# Fitting a nanobody to a TlpA family protein disulfide reductase

This site on a TlpA family protein disulfide reductase from Gammaproteobacteria posed a mixed chemical problem. Aromatic rings, prolines and exposed backbone lay among charged side chains, so a binder had to cover nonpolar surface while accommodating groups that are costly to remove from water.

Target sequence: MNRLLRPVVPMLLFACCVAQPVVAEPADFTLQDLSGKPVSLSDFRGRWVVVNFWASWCSPCVREIPELVTFQSNHPDVRVIGINFEEGSARDAAEFLRPFAVNFPNLKIGSMPLAPFEPLEGLPTTAIVDPDGEMVERYLGPMNAANLAATLARHADRSGGPE

Starting nanobody (VHH): QVQLVESGGGLVQAGGSLRLSCAASGFTEGIITTHWYRQAPGKEREWVAAIIISNGRTHYADSVKGRFTISRDNAKNTVYLQMNSLKPEDTAVYYCNVFAQLTPDIDYAYWGQGTQVTVSS

All structures and outcomes here were computed, with each comparison resting on the score of a predicted interface and none checked by experiment. Residues are numbered sequentially along each chain, without an antibody numbering scheme. Every swap was made in the binder, on the running best at that point.

## CDR1 and the edge of the interface

The first variant carried H35K, replacing a CDR1 histidine that had no consistent contact with the target. It ranked better and became the running best. The lysine lay against target E87 and formed a salt bridge with it, probably because a long, positively charged side chain could engage a carboxylate that the shorter, mostly neutral histidine could not.

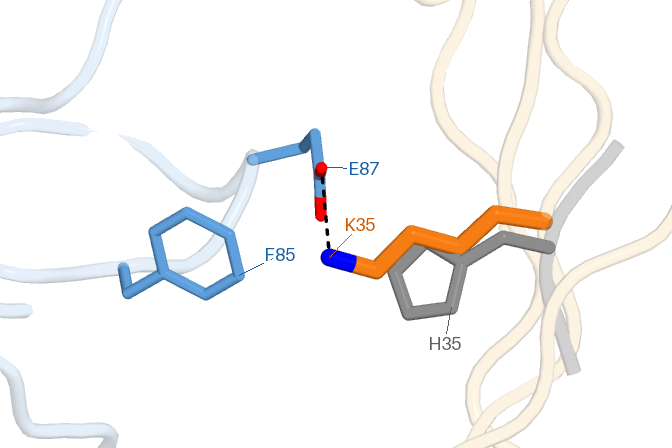
H35K beside target F85 and E87, with the old side chain in gray, the new one in orange and target residues in blue. The close-ups each come from a single predicted structure, whose polar contacts are dashed; the discussion ignores those that don't recur across predictions.

## CDR3 along the target's backbone

D105E+I106L+A109P altered CDR3. Binder D105 had formed a salt bridge with target R63 and touched P142, binder I106 had rested on target L140 and G141, and binder A109 had shared a backbone hydrogen bond with target E121. The variant ranked far worse.

The glutamate kept the aspartate's contacts, and the leucine met target G122, L123 and L140. The proline still touched target E121, but the hydrogen bond was gone. Proline lacks an amide hydrogen and restricts the backbone, making it a plausible cause, although it was never tested alone.

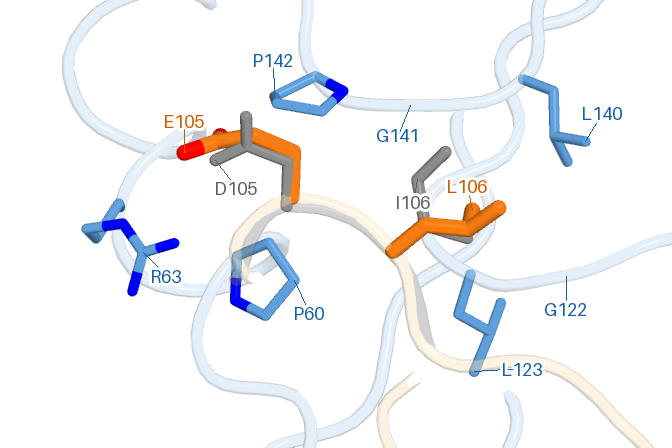
D105E and I106L among target residues including R63, L123, L140 and P142.

P104L replaced a CDR3 proline whose backbone hydrogen-bonded to target R63. The ranking hardly moved, and the proline stayed. Leucine preserved the bond while a few contacts shifted elsewhere in the loop, suggesting that the side chain here mattered little.

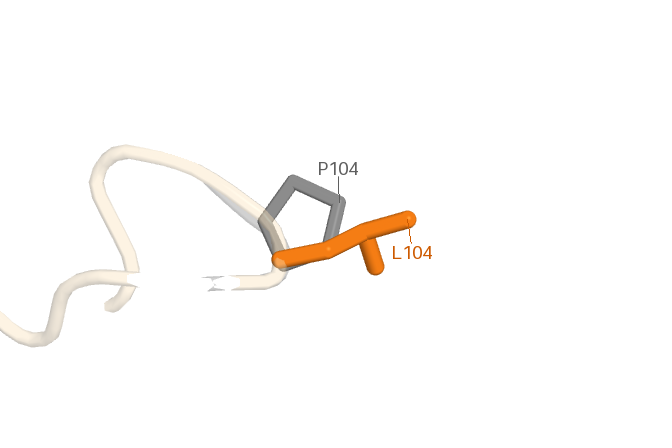
P104L, with no target residue near enough to be drawn.

In D107K, the swap fell on a CDR3 aspartate that had lain against target W57, C58 and P60 and bonded backbone to backbone with target L123. This variant was far inferior by the score. The binder shifted, leaving the lysine only grazing target E121 and G122, while binder K35 traded target E87 for E118. A long, positive side chain probably fitted poorly against this largely nonpolar patch.

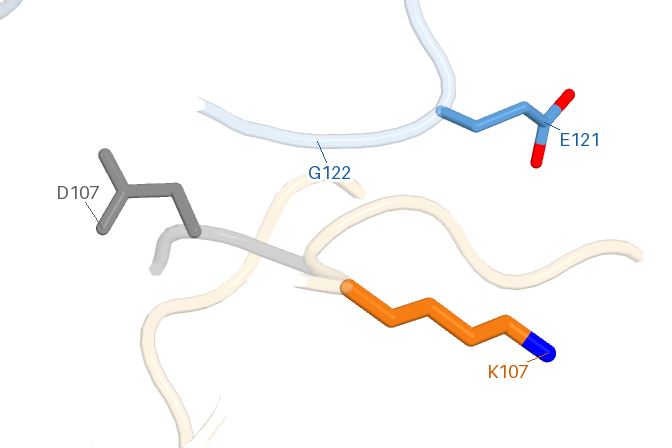
D107K near target E121 and G122, with the old binder laid onto the new pose.

## CDR2 and the CDR3 contact strip

H59V+D105E+I106V combined a swap in CDR2, where the histidine touched target E87, with swaps at the CDR3 residues facing target R63 and L140 through P142. It ranked worse. Binder V59 still met target E87, but binder E105 lost the salt bridge to target R63, and binder V106 kept target L140 without G141. A new salt bridge between binder R57 and target D92 did not compensate. The smaller valines may have covered less surface, though the effects could not be separated.

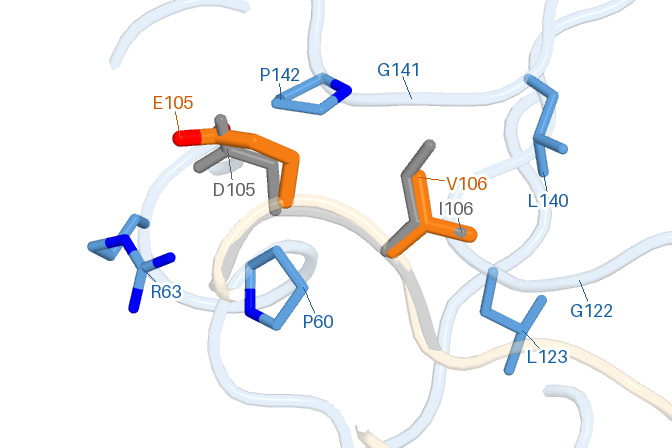
D105E and I106V beside target R63, L140, G141 and P142.

A109K replaced the small CDR3 residue that sat against target E121 and bonded to its backbone. The result ranked far worse, and the binder could not be placed reliably. Lysine beside glutamate might seem attractive, but close backbone pairing may have left too little room for it. No dependable contacts were available to confirm this.

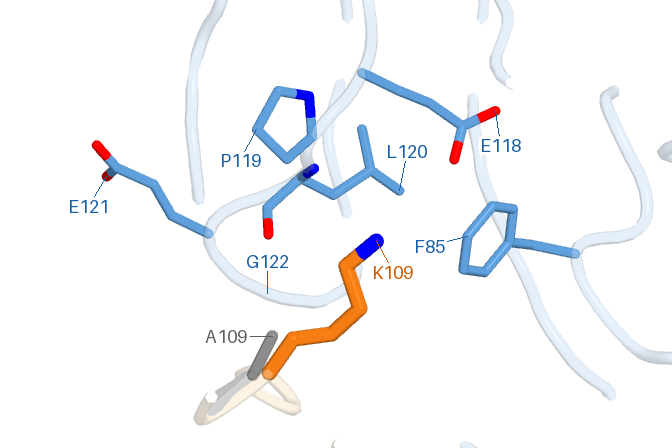
A109K laid onto the earlier pose, near target F85 and E118 through G122.

H59Y+P104S+D105G changed the histidine beside target E87 and both CDR3 residues that engaged target R63. By the score it was far inferior, and its position on the target was uncertain. Removing proline while adding glycine may have loosened the loop, or tyrosine may have crowded the CDR2 contact.

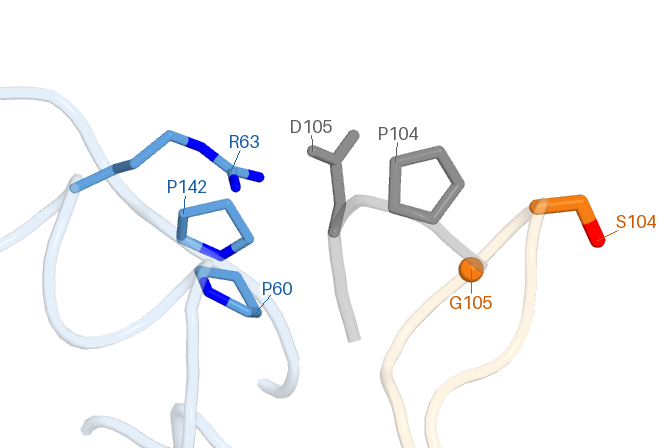
D105G and P104S laid onto the earlier pose, beside target P60, R63 and P142.

## The loops around target W57

I32T+K35H+F99V involved binder I32 in CDR1, which touched target W57, and binder K35, the partner of target E87. It also replaced binder F99 in CDR3, which spanned target W57, F85, G122 and L123. This combination ranked far worse, with no trustworthy arrangement of the complex. It undid the earlier lysine gain, and the smaller threonine and valine probably gave up nonpolar contact as well.

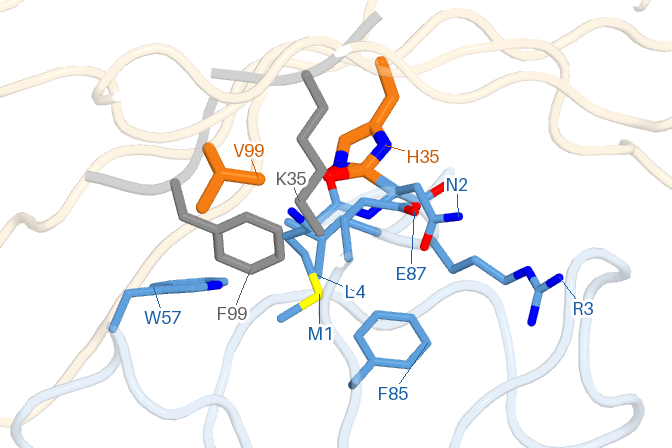
F99V and K35H with target W57, F85, E87 and M1 through L4.

The next variant was T33S+K35R+Q101K+I106E. In CDR1, the threonine had touched target W57 and the lysine had paired with target E87. In CDR3, the glutamine had only brushed target S59 and P60, while the isoleucine had covered target L140 and G141. The variant ranked far worse and yielded no reliable placement. Putting a carboxylate against a nonpolar surface was one possible cost, but no swap could be singled out.

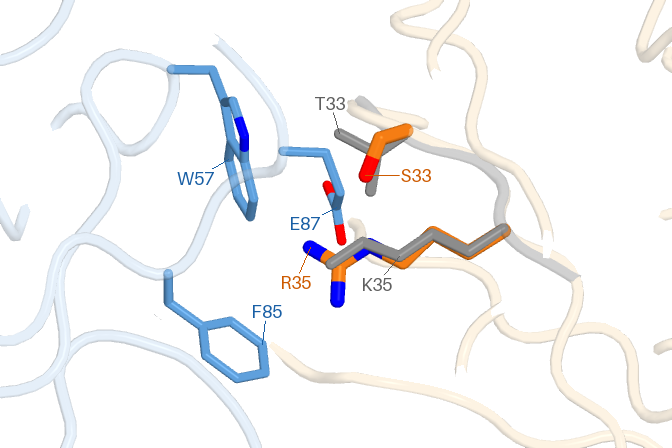
K35R and T33S laid onto the earlier pose, near target W57, F85 and E87.

I32L+F99P+I106V+D107T changed binder positions 32, 99 and 107, all touching target W57, along with the isoleucine on target L140 and G141. It proved far inferior by the score. The leucine retained target W57, and the threonine kept the backbone bond to target L123. However, the proline lost target F85, G122 and L123, the valine lost target G141, and the threonine lost target C58 and P60. Thinner packing across the site was the likely explanation.

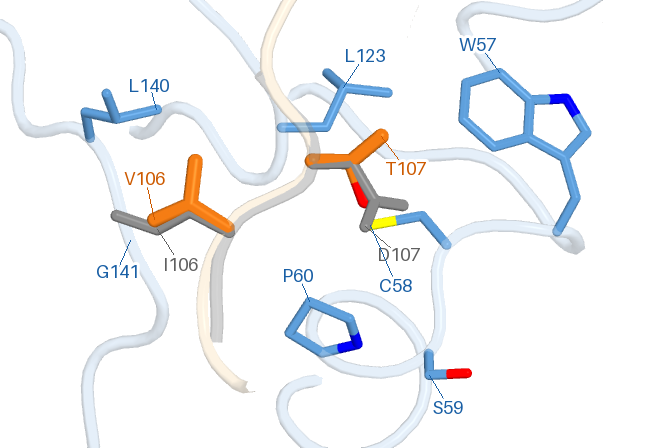
D107T and I106V beside target W57 through P60, L123, L140 and G141.

E29S+I52R+G56P+A109S spanned all three loops. Binder E29 in CDR1 and G56 in CDR2 had no regular target partner, binder I52 in CDR2 skimmed target W57, and binder A109 held the backbone bond to target E121. The variant ranked better, and all four swaps were carried forward.

The arginine now lay against target W57, the serine preserved the alanine's contacts, and binder positions 29 and 56 still lacked steady partners. Arginine's flat, charged end suits an aromatic ring and may have helped, but its contribution was not isolated.

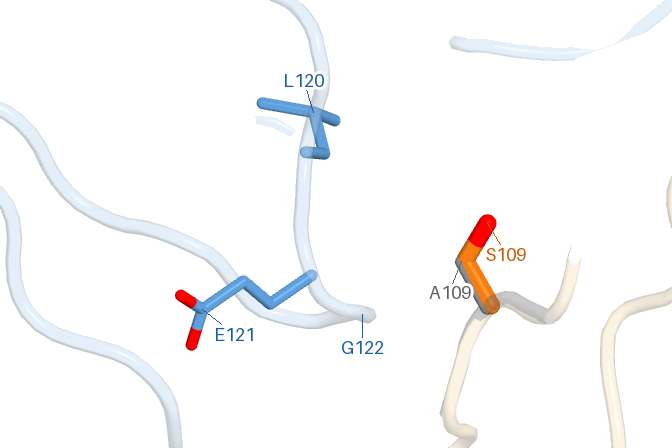
A109S beside target L120, E121 and G122.

## CDR3 from the aromatic patch to target R63

F99I exchanged the ring that contacted target W57, F85, G122 and L123 for a branched aliphatic side chain. It ranked worse, so phenylalanine was retained. Isoleucine reached only target W57. Since both residues are hydrophobic, this single swap suggested that the ring's reach and shape mattered.

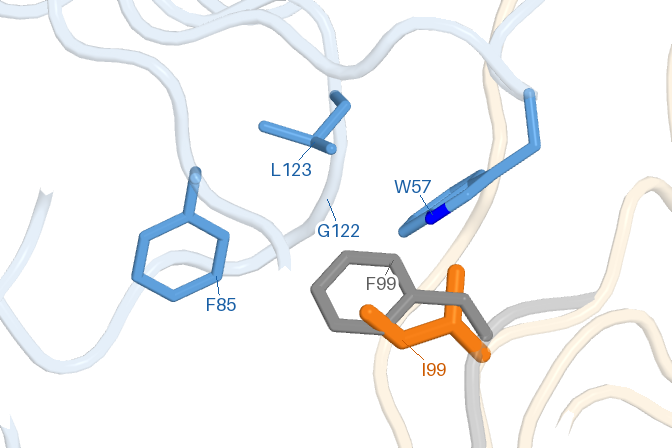
F99I among target W57, F85, G122 and L123.

A100V+T103E+D107I changed two CDR3 residues without persistent contacts, plus the aspartate then touching target W57 and C58 and bonded to the backbone of target L123. Superior by the score, it became the running best. The isoleucine kept that bond and rested on target C58 and P60, while the other new residues stayed out of steady contact. A nonpolar side chain plausibly suited this patch better than a charge, though the accompanying swaps could have influenced loop shape.

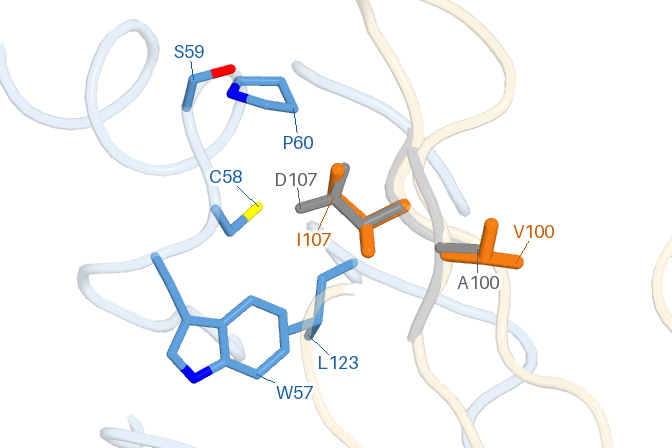
D107I and A100V with target W57 through P60 and L123.

P104G removed the ring from the residue whose backbone bonded to target R63. The variant ranked about the same and was not adopted. Glycine made no lasting target contact, so that hydrogen bond appeared dispensable.

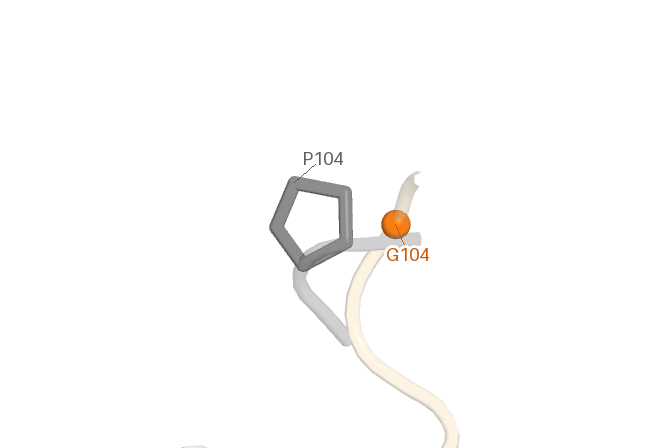
P104G, with no target residue close enough to appear.

K35R+D105T+I107V altered the binder's salt-bridge partners for target E87 and R63 and shortened the side chain on target C58 and P60. It was roughly level by the score, leaving the running best unchanged. Arginine maintained the bridge to target E87, and valine kept the isoleucine's contacts. Threonine touched target P142 without bridging to R63, while binder Q101 gained a hydrogen bond to target S59. The lost bridge was apparently either minor or offset by the other changes.

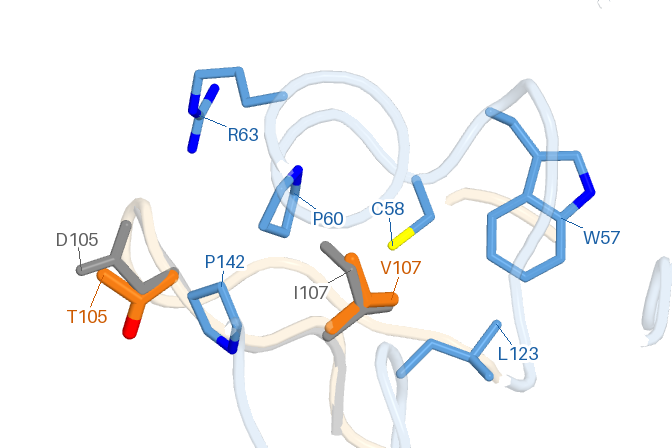
I107V and D105T near target C58, P60, R63, L123 and P142.

## The whole interface

The overall best carried H35K, E29S+I52R+G56P+A109S and A100V+T103E+D107I. It ranked far better than the start, and its confidently predicted interface also included a salt bridge from binder R52 to target E86.

Final sequence: QVQLVESGGGLVQAGGSLRLSCAASGFTSGIITTKWYRQAPGKEREWVAAIRISNPRTHYADSVKGRFTISRDNAKNTVYLQMNSLKPEDTAVYYCNVFVQLEPDIIYSYWGQGTQVTVSS

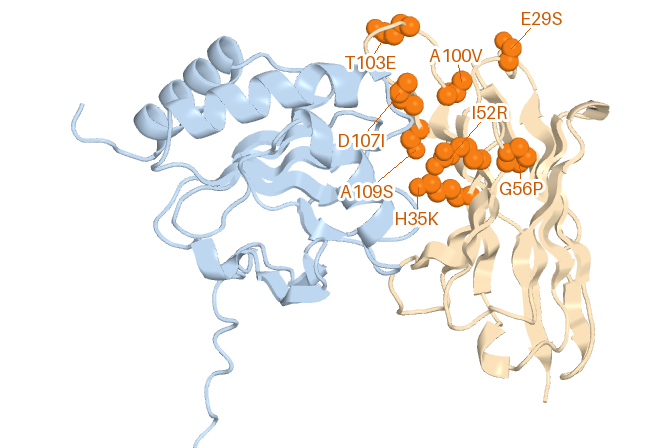
The final complex, with the target in pale blue, the binder in pale orange and side chains that differ from the start as orange spheres.

The predictions favored a binder with a nonpolar center: an aromatic F99 spanning target W57, F85, G122 and L123, I106 on target L140 and G141, and a branched, nonpolar residue at 107 on target C58 and P60. Binder I32 and T33 flanked target W57, while framework residues E44, E46 and W47 met target S111 through P113. Beside the center, the better designs placed a positive side chain at 35 against target E87 and, with less direct evidence, arginine at 52 against target W57 and E86.

The predictions also favored keeping the backbone bonds from binder 107 and 109 to target L123 and E121, with a small alanine or serine at 109. Binder position 104 tolerated very different single swaps. The clearest things to avoid were lysine at 107 or 109 and loss of the ring at 99. Proline at 99 or 109, glycine at 105 and glutamate at 106 were also suspect, although each appeared only alongside other swaps.